User: How can a helical minibinder grip a site made mostly of loops, where much of what is on offer is small side chains, prolines and exposed backbone? The target is a bacterial cupin type-1 domain-containing protein.

Target sequence: MSVKHAEDVEKKDVAAGKDTTIQVLISAQEGPNFALRKFSMLPGGGMPRHTNAVEHEQYVLRGRARVGIGGEDHEVRAGDALFIPEGAIHYYENIGEEPFEFLCIVPNKPDEIKVVEEGC

Starting binder: GLSLEEQIEMLERAQLKIREPAIPIEEAIEQYEILLAKGNGEHREEIEMKKKMGEEMIEMFLKMLRMLQGMVDKLKKMLKKQNQ

Advisor: Such a surface calls for close packing and hydrogen bonds to the backbone. On the binder's first helix, Arg19, Ala22, Ile23 and Glu26 meet the target loop from Val14 to Lys18, while Glu30 forms a salt bridge with target Arg37. From the second helix, Ile58, Leu62 and Leu65 gather around target Ala15. All structures and binding effects here are computed predictions that experiments would have to confirm.

User: What happens if binder Glu27 goes to Gln and Lys38 to Arg?

Advisor: Glu27 starts out hydrogen-bonded to target Asn52, and Lys38 to the backbone of target Pro32. This variant is expected to be a stronger binder and becomes the baseline. Gln27 bonds to the backbone of target Thr51, and Arg38 rests against Pro32. A neutral amide may suit that backbone better, though either swap could be responsible.

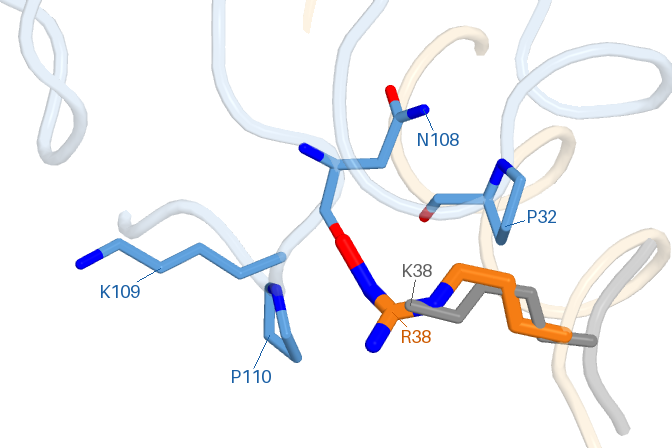
Lys38 to Arg is shown with the old side chain gray, the new one orange, and target Pro32, Asn108, Lys109 and Pro110 blue. These views use one predicted model apiece and draw its polar contacts as dashes; the text goes by what most predictions agree on, which may be fewer bonds.

User: From that baseline, what about Leu16 to Phe with Glu26 to Leu?

Advisor: Leu16 lies against target Pro48. Glu26 contacts target Val14 and Ala15 and hydrogen-bonds to the backbone of Ala15 and Ala16. A much weaker binder is expected, with no reliable placement on the target. Leucine cannot make those side-chain hydrogen bonds, which may contribute.

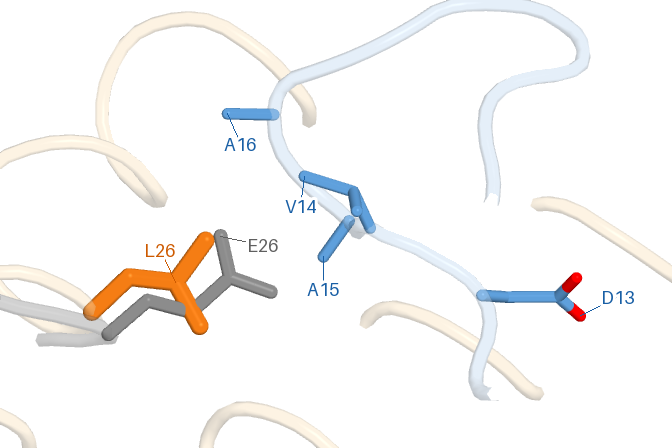
Glu26 to Leu appears beside target Asp13, Val14, Ala15 and Ala16.

User: And Ala22 to Gly with Ile58 to Val?

Advisor: Both residues touch target Ala15, and Ala22 also meets Ala16. The variant is expected to be a much weaker binder. Gly22 only grazes Ala16, and Val58 hardly reaches Ala15. Trimming side chains opposite such small residues probably leaves gaps, and glycine may also loosen the helix.

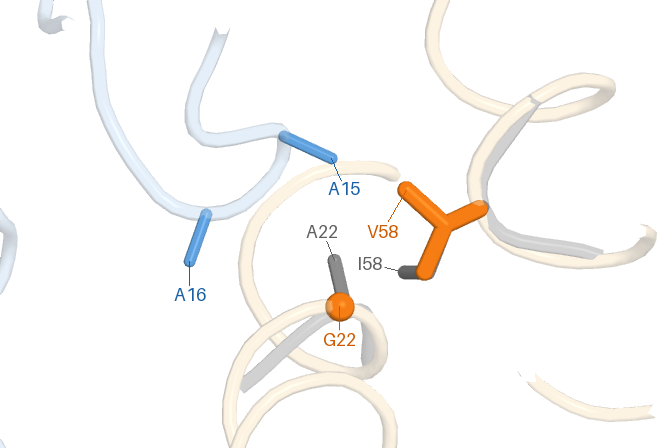
Ala22 to Gly and Ile58 to Val are shown with target Ala15 and Ala16.

User: How do Ile23 to Phe and Gln31 to Arg fare?

Advisor: Ile23 sits against target Ala16 and His50, and Gln31 bonds to the backbone of target Asp111. The result is expected to be a weaker binder. Phe23 adds target Met47, and Arg31 trades the bond for contact with target Ile113. Binder Arg38 also reaches target Pro110, and binder Arg66 pairs with target Asp13. The lost hydrogen bond may outweigh these additions.

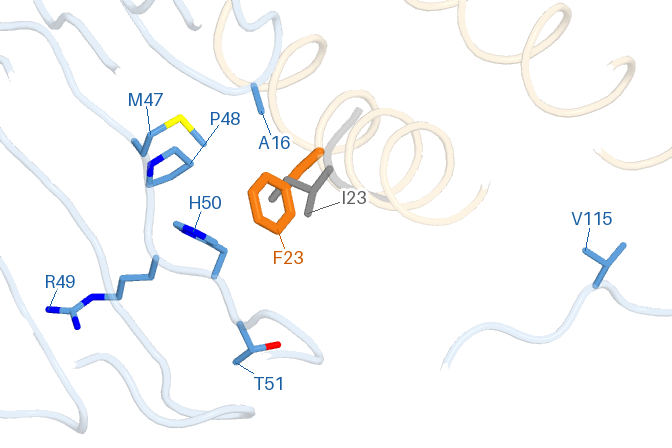
Ile23 to Phe is drawn among target residues including Ala16, Met47 and His50.

User: What about Glu20 to Asp with Gln31 to Met?

Advisor: Glu20 has no lasting target contact, while Gln31 has its backbone bond to target Asp111. This pair is expected to give a weaker binder. Asp20 stays unengaged, and Met31 leans on target Pro110. Losing the Asp111 bond is again a plausible cost, as is aspartate's poorer fit in helices.

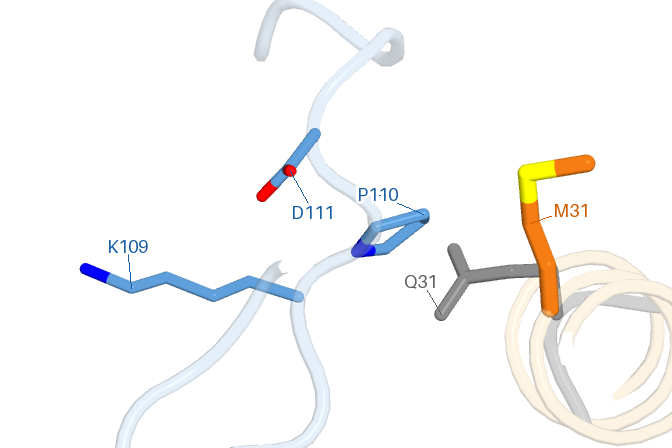
Gln31 to Met appears with target Lys109, Pro110 and Asp111.

User: Suppose Arg19 goes to Gln and Arg38 to Trp?

Advisor: Arg19 runs along target Ala16, Gly17 and Lys18, bonding to the Gly17 backbone, and Arg38 touches target Pro32. The variant is expected to be a far weaker binder, and its position is uncertain. Glutamine may be too short to span the loop, or tryptophan too bulky beside Pro32.

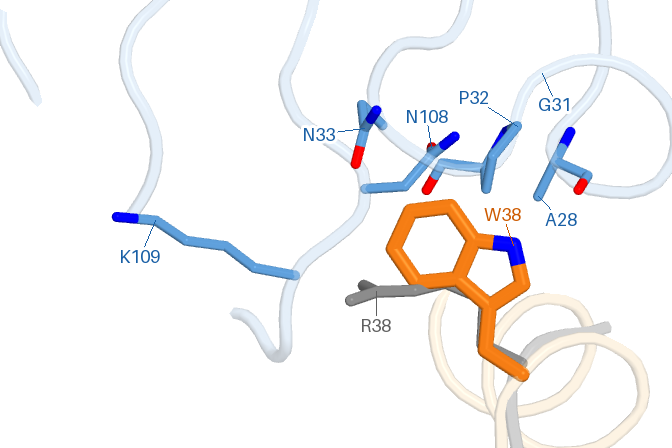
Arg38 to Trp is overlaid on the baseline pose near target Ala28, Pro32 and Asn108.

User: What do Ile23 to Tyr and Pro24 to Leu do?

Advisor: Ile23 contacts target Ala16 and His50, whereas Pro24 has no regular partner. An about equally strong binder is expected, so the baseline stays. Tyr23 keeps those contacts, adds target Met47, Ile113 and Val115, and hydrogen-bonds to Asn52 and the Thr51 backbone. Leu24 brushes target Ile113 and Lys114. However, binder Gln27 loses its Thr51 bond and binder Ala22 leaves Ala16, so gains and losses may cancel.

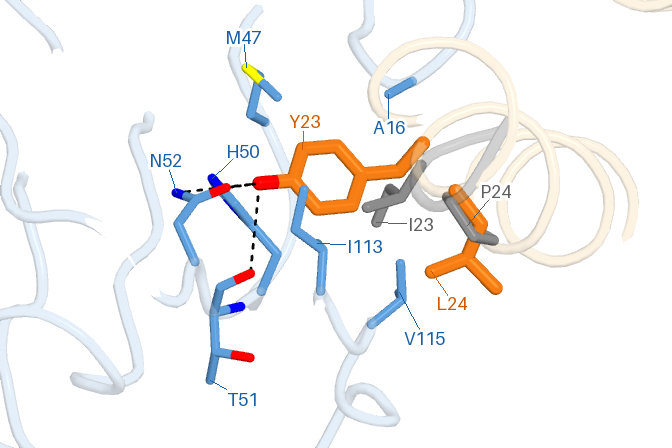
Ile23 to Tyr and Pro24 to Leu are shown near target Met47, His50, Thr51, Asn52 and Ile113.

User: And Ile34 to Glu with Leu65 to Trp?

Advisor: Ile34 rests on target Asn108, and Leu65 on target Ala15. This is expected to be a much weaker binder, without a dependable docked arrangement. Putting charge at a packing position could be costly, as could crowding Ala15 with a large ring.

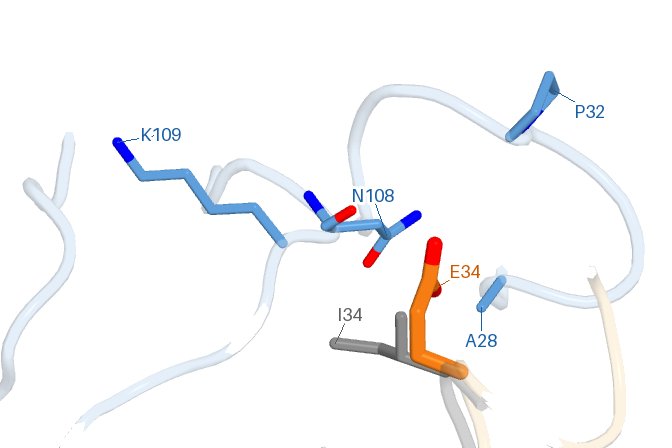
Ile34 to Glu is superimposed on the baseline pose beside target Pro32, Asn108 and Lys109.

User: What about Arg19 to Phe with Ile34 to Gln?

Advisor: Arg19 lines the target loop around Gly17, and Ile34 meets target Asn108. The pair is expected to make a far weaker binder, and no trustworthy pose emerges. Phenylalanine cannot bond to the loop backbone, and glutamine replaces a branched hydrocarbon with a polar group. Either might matter.

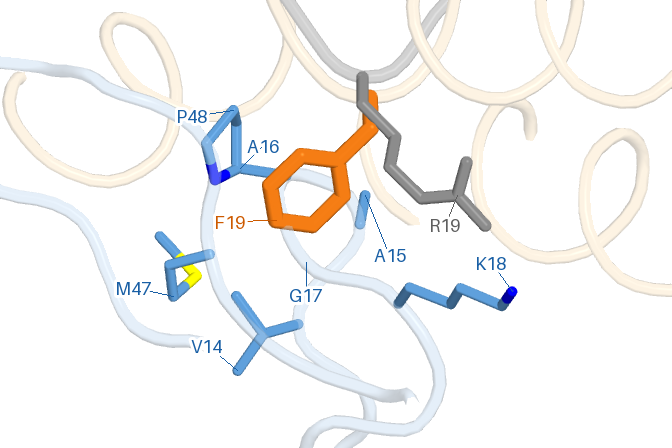
Arg19 to Phe is laid onto the baseline pose by target Ala16, Gly17 and Lys18.

User: How about Leu16 to Tyr and Arg38 to Ile?

Advisor: Each sits against a target proline, Leu16 on Pro48 and Arg38 on Pro32. A much weaker binder is expected, with no clear docking position. Both variants with a ring at position 16 fare badly, suggesting limited room, although each carries another swap.

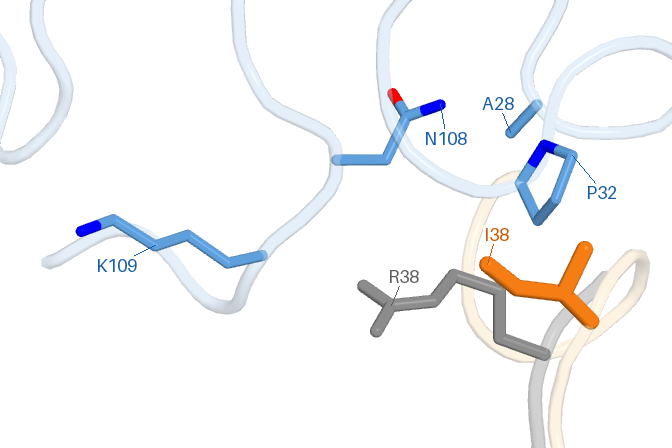
Arg38 to Ile is placed on the baseline pose near target Ala28, Pro32 and Asn108.

User: What if binder Glu26 goes to His and binder Ala28 to Pro?

Advisor: Glu26 holds the target backbone at Ala15 and Ala16, while binder Ala28 has no stable contact. The variant is expected to be a much weaker binder and cannot be placed with confidence. Proline may distort the first helix, and histidine may not reproduce glutamate's two bonds.

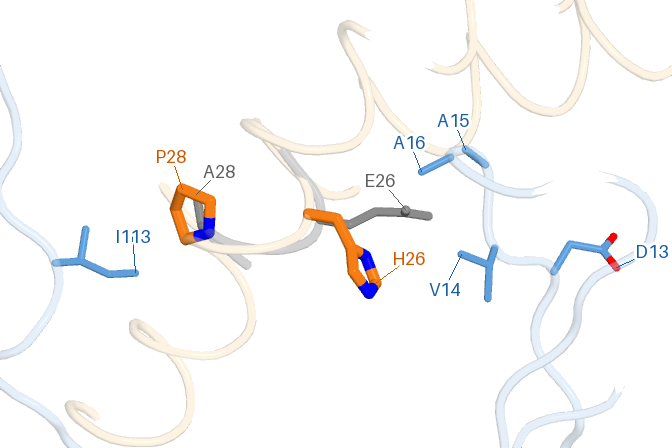
Glu26 to His and Ala28 to Pro appear with target Asp13 through Ala16 and Ile113.

User: And Glu20 to Met with Arg38 to His?

Advisor: Glu20 makes no consistent contact, and Arg38 lies on target Pro32. This is expected to be a comparably strong binder, and the swaps are not kept. Met20 reaches target Pro48, His38 keeps Pro32 and bonds to the backbone of target Ala28, and binder Arg66 pairs with target Asp13. Histidine seems an adequate substitute, but the extra contacts bring no evident gain.

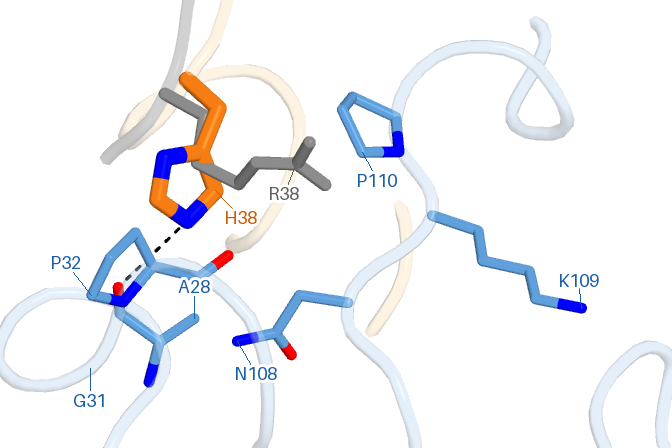
Arg38 to His is shown near target Ala28, Gly31 and Pro32.

User: What comes of Gln31 to Glu with binder Ala37 to His?

Advisor: Gln31 bonds to the backbone of target Asp111, and Ala37 nestles against target Ala28 and Gln29. The result is expected to be a far weaker binder. The pose shifts, leaving Glu31 skimming target Lys114 and His37 touching only Gln29. Glutamate cannot donate a hydrogen bond as glutamine does, and histidine may push the helix away.

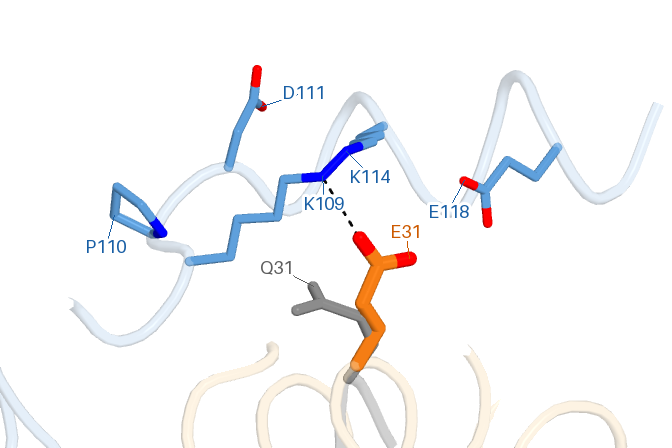
Gln31 to Glu is drawn near target Pro110, Asp111 and Lys114.

User: What about Phe61 to Met and Lys74 to Glu?

Advisor: On the second helix, Phe61 just brushes target Ala15, and Lys74 has no steady partner. The variant is expected to be neither a stronger nor a weaker binder, leaving the baseline unchanged. Neither new residue holds a target contact, though binder Arg66 gains a salt bridge to target Asp13. Both positions appear peripheral.

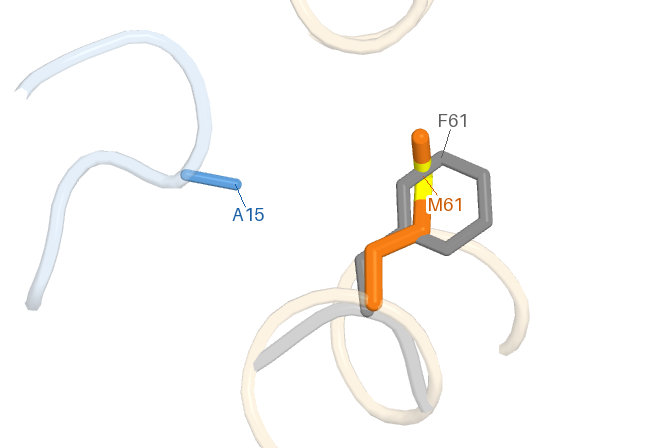
Phe61 to Met is shown beside target Ala15.

User: And Glu26 to Tyr with binder Ala37 to Ile?

Advisor: Glu26 bonds to the backbone of target Ala15 and Ala16, and Ala37 touches target Ala28 and Gln29. A weaker binder is expected. Tyr26 covers target Val14 through Ala16 but keeps only the Ala15 bond, while Ile37 retains alanine's partners. The missing bond or the added bulk could explain the decline.

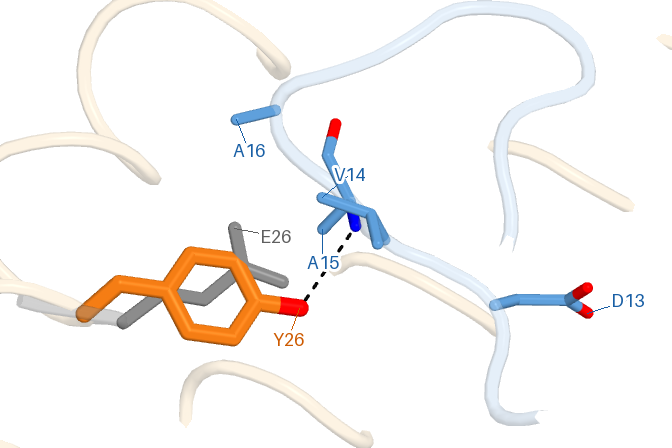
Glu26 to Tyr appears alongside target Asp13 through Ala16.

User: How do Gln27 to Tyr and binder Ala37 to Ser compare?

Advisor: Gln27 bonds to the backbone of target Thr51, and Ala37 meets target Ala28 and Gln29. This variant is expected to be a weaker binder. Tyr27 gives up the bond and rests on target Ala53, while Ser37 keeps the same neighbours. Ring packing may be a poor exchange for that bond, and serine favors helices less than alanine.

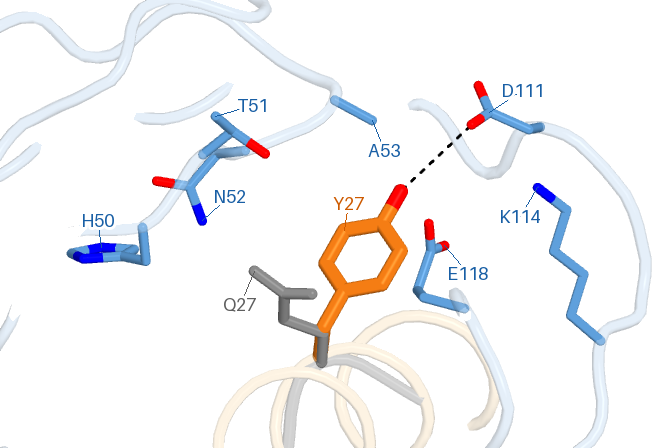
Gln27 to Tyr is shown near target Thr51, Asn52 and Ala53.

User: What about Pro21 to Ala with Met78 to Lys?

Advisor: Neither Pro21, in the first helix, nor Met78, in the second, has a lasting target contact. The variant is expected to be a stronger binder and becomes the baseline. The new residues also lack steady contacts, while binder Arg19 loses its bond to target Gly17 and binder Ile23 leaves target Ala16. The contacts do not explain the gain. Removing proline may steady the helix, but its effect cannot be separated from that of Lys78.

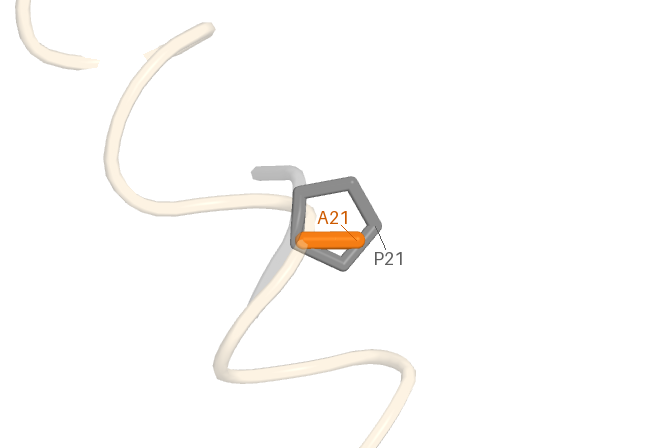
Pro21 to Ala is shown with no target residue close enough to draw.

User: From there, what about Arg19 to Pro and Glu26 to Lys?

Advisor: Arg19 lies along target Ala16 through Lys18, and Glu26 bonds to the backbone of target Ala15 and Ala16. This is expected to be a much weaker binder, with no reliable pose. Proline probably disturbs the helix, and lysine cannot accept hydrogen bonds from backbone amides.

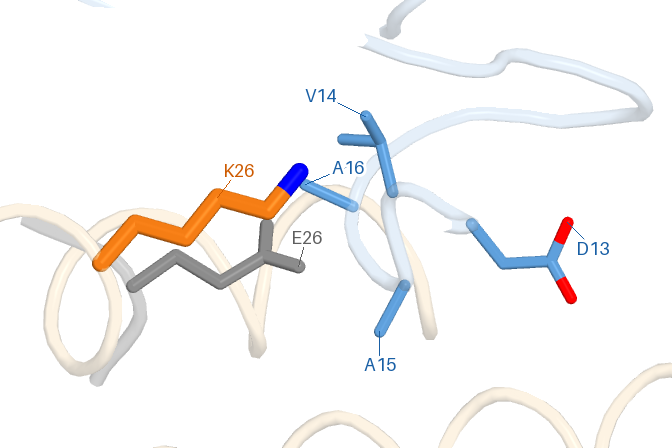
Glu26 to Lys is overlaid on the baseline pose beside target Asp13 through Ala16.

User: And Lys50 to Gly with Leu65 to Ile?

Advisor: Lys50 has no regular target contact, and Leu65 presses on target Ala15. The pair is expected to yield a weaker binder. Gly50 stays unengaged, and Ile65 scarcely reaches Ala15. Binder Glu26 loses its packing against target Val14 and Ala15, as does binder Leu35 against target Pro110. Binder Arg19 and Arg38 gain backbone bonds to target Gly17 and Asn108, respectively, but looser packing or a more flexible second helix may cost more.

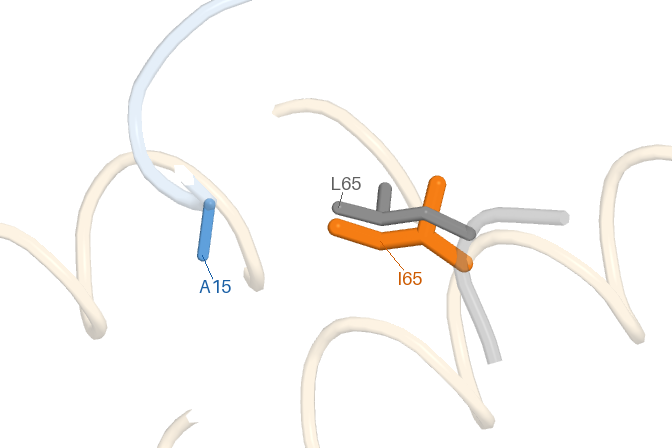
Leu65 to Ile is drawn next to target Ala15.

User: Which design comes out best overall?

Advisor: It carries Glu27 to Gln, Lys38 to Arg, Pro21 to Ala and Met78 to Lys, and is expected to be a much stronger binder than the starting design, with a confidently predicted interface.

Final binder: GLSLEEQIEMLERAQLKIREAAIPIEQAIEQYEILLARGNGEHREEIEMKKKMGEEMIEMFLKMLRMLQGMVDKLKKKLKKQNQ

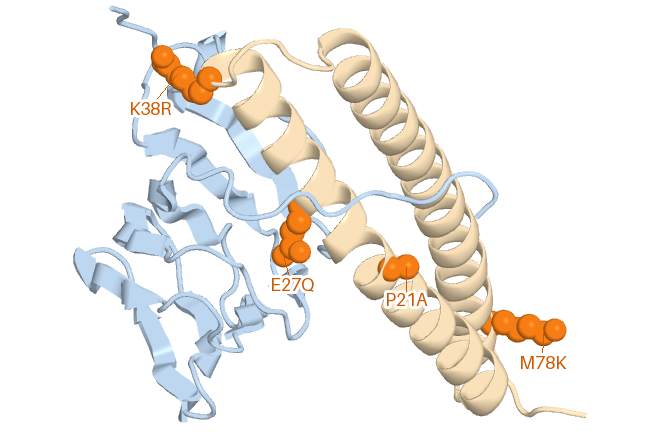
The final complex shows the target in pale blue and the binder in pale orange, with side chains that differ from the start as orange spheres.

User: So what does this target want from a binder?

Advisor: The predictions favor a close hydrophobic fit around target Ala15, supplied by binder Ala22, Ile58, Leu62 and Leu65. Along the same loop, they favor a hydrogen-bond acceptor, Glu26, facing the backbone, and the long side chain of Arg19 lying over it.

Elsewhere, the best model uses polar side chains to reach backbone: binder Gln27 bonds to target Thr51, and binder Arg38 to target Ala28 and Gly31. Binder Leu16 covers target Pro48, Ile34 and Leu35 cover target Pro110, and a small Ala37 fits against target Ala28 and Gln29. Binder Glu30 keeps its salt bridge to target Arg37, though no variant tests it. Tyrosine at binder position 23 and histidine at 38 appear tolerable.

Because the swaps come in pairs, the cautions are inferences. In the binder, the predictions disfavor shrinking the side chains at 22 and 58, replacing Arg19, Glu26, Gln31, Ala37 or Leu65, putting rings at 16 or polar groups at 34, and adding proline or glycine to the helices. They favor preserving snug packing and well-formed helices over simply adding contacts.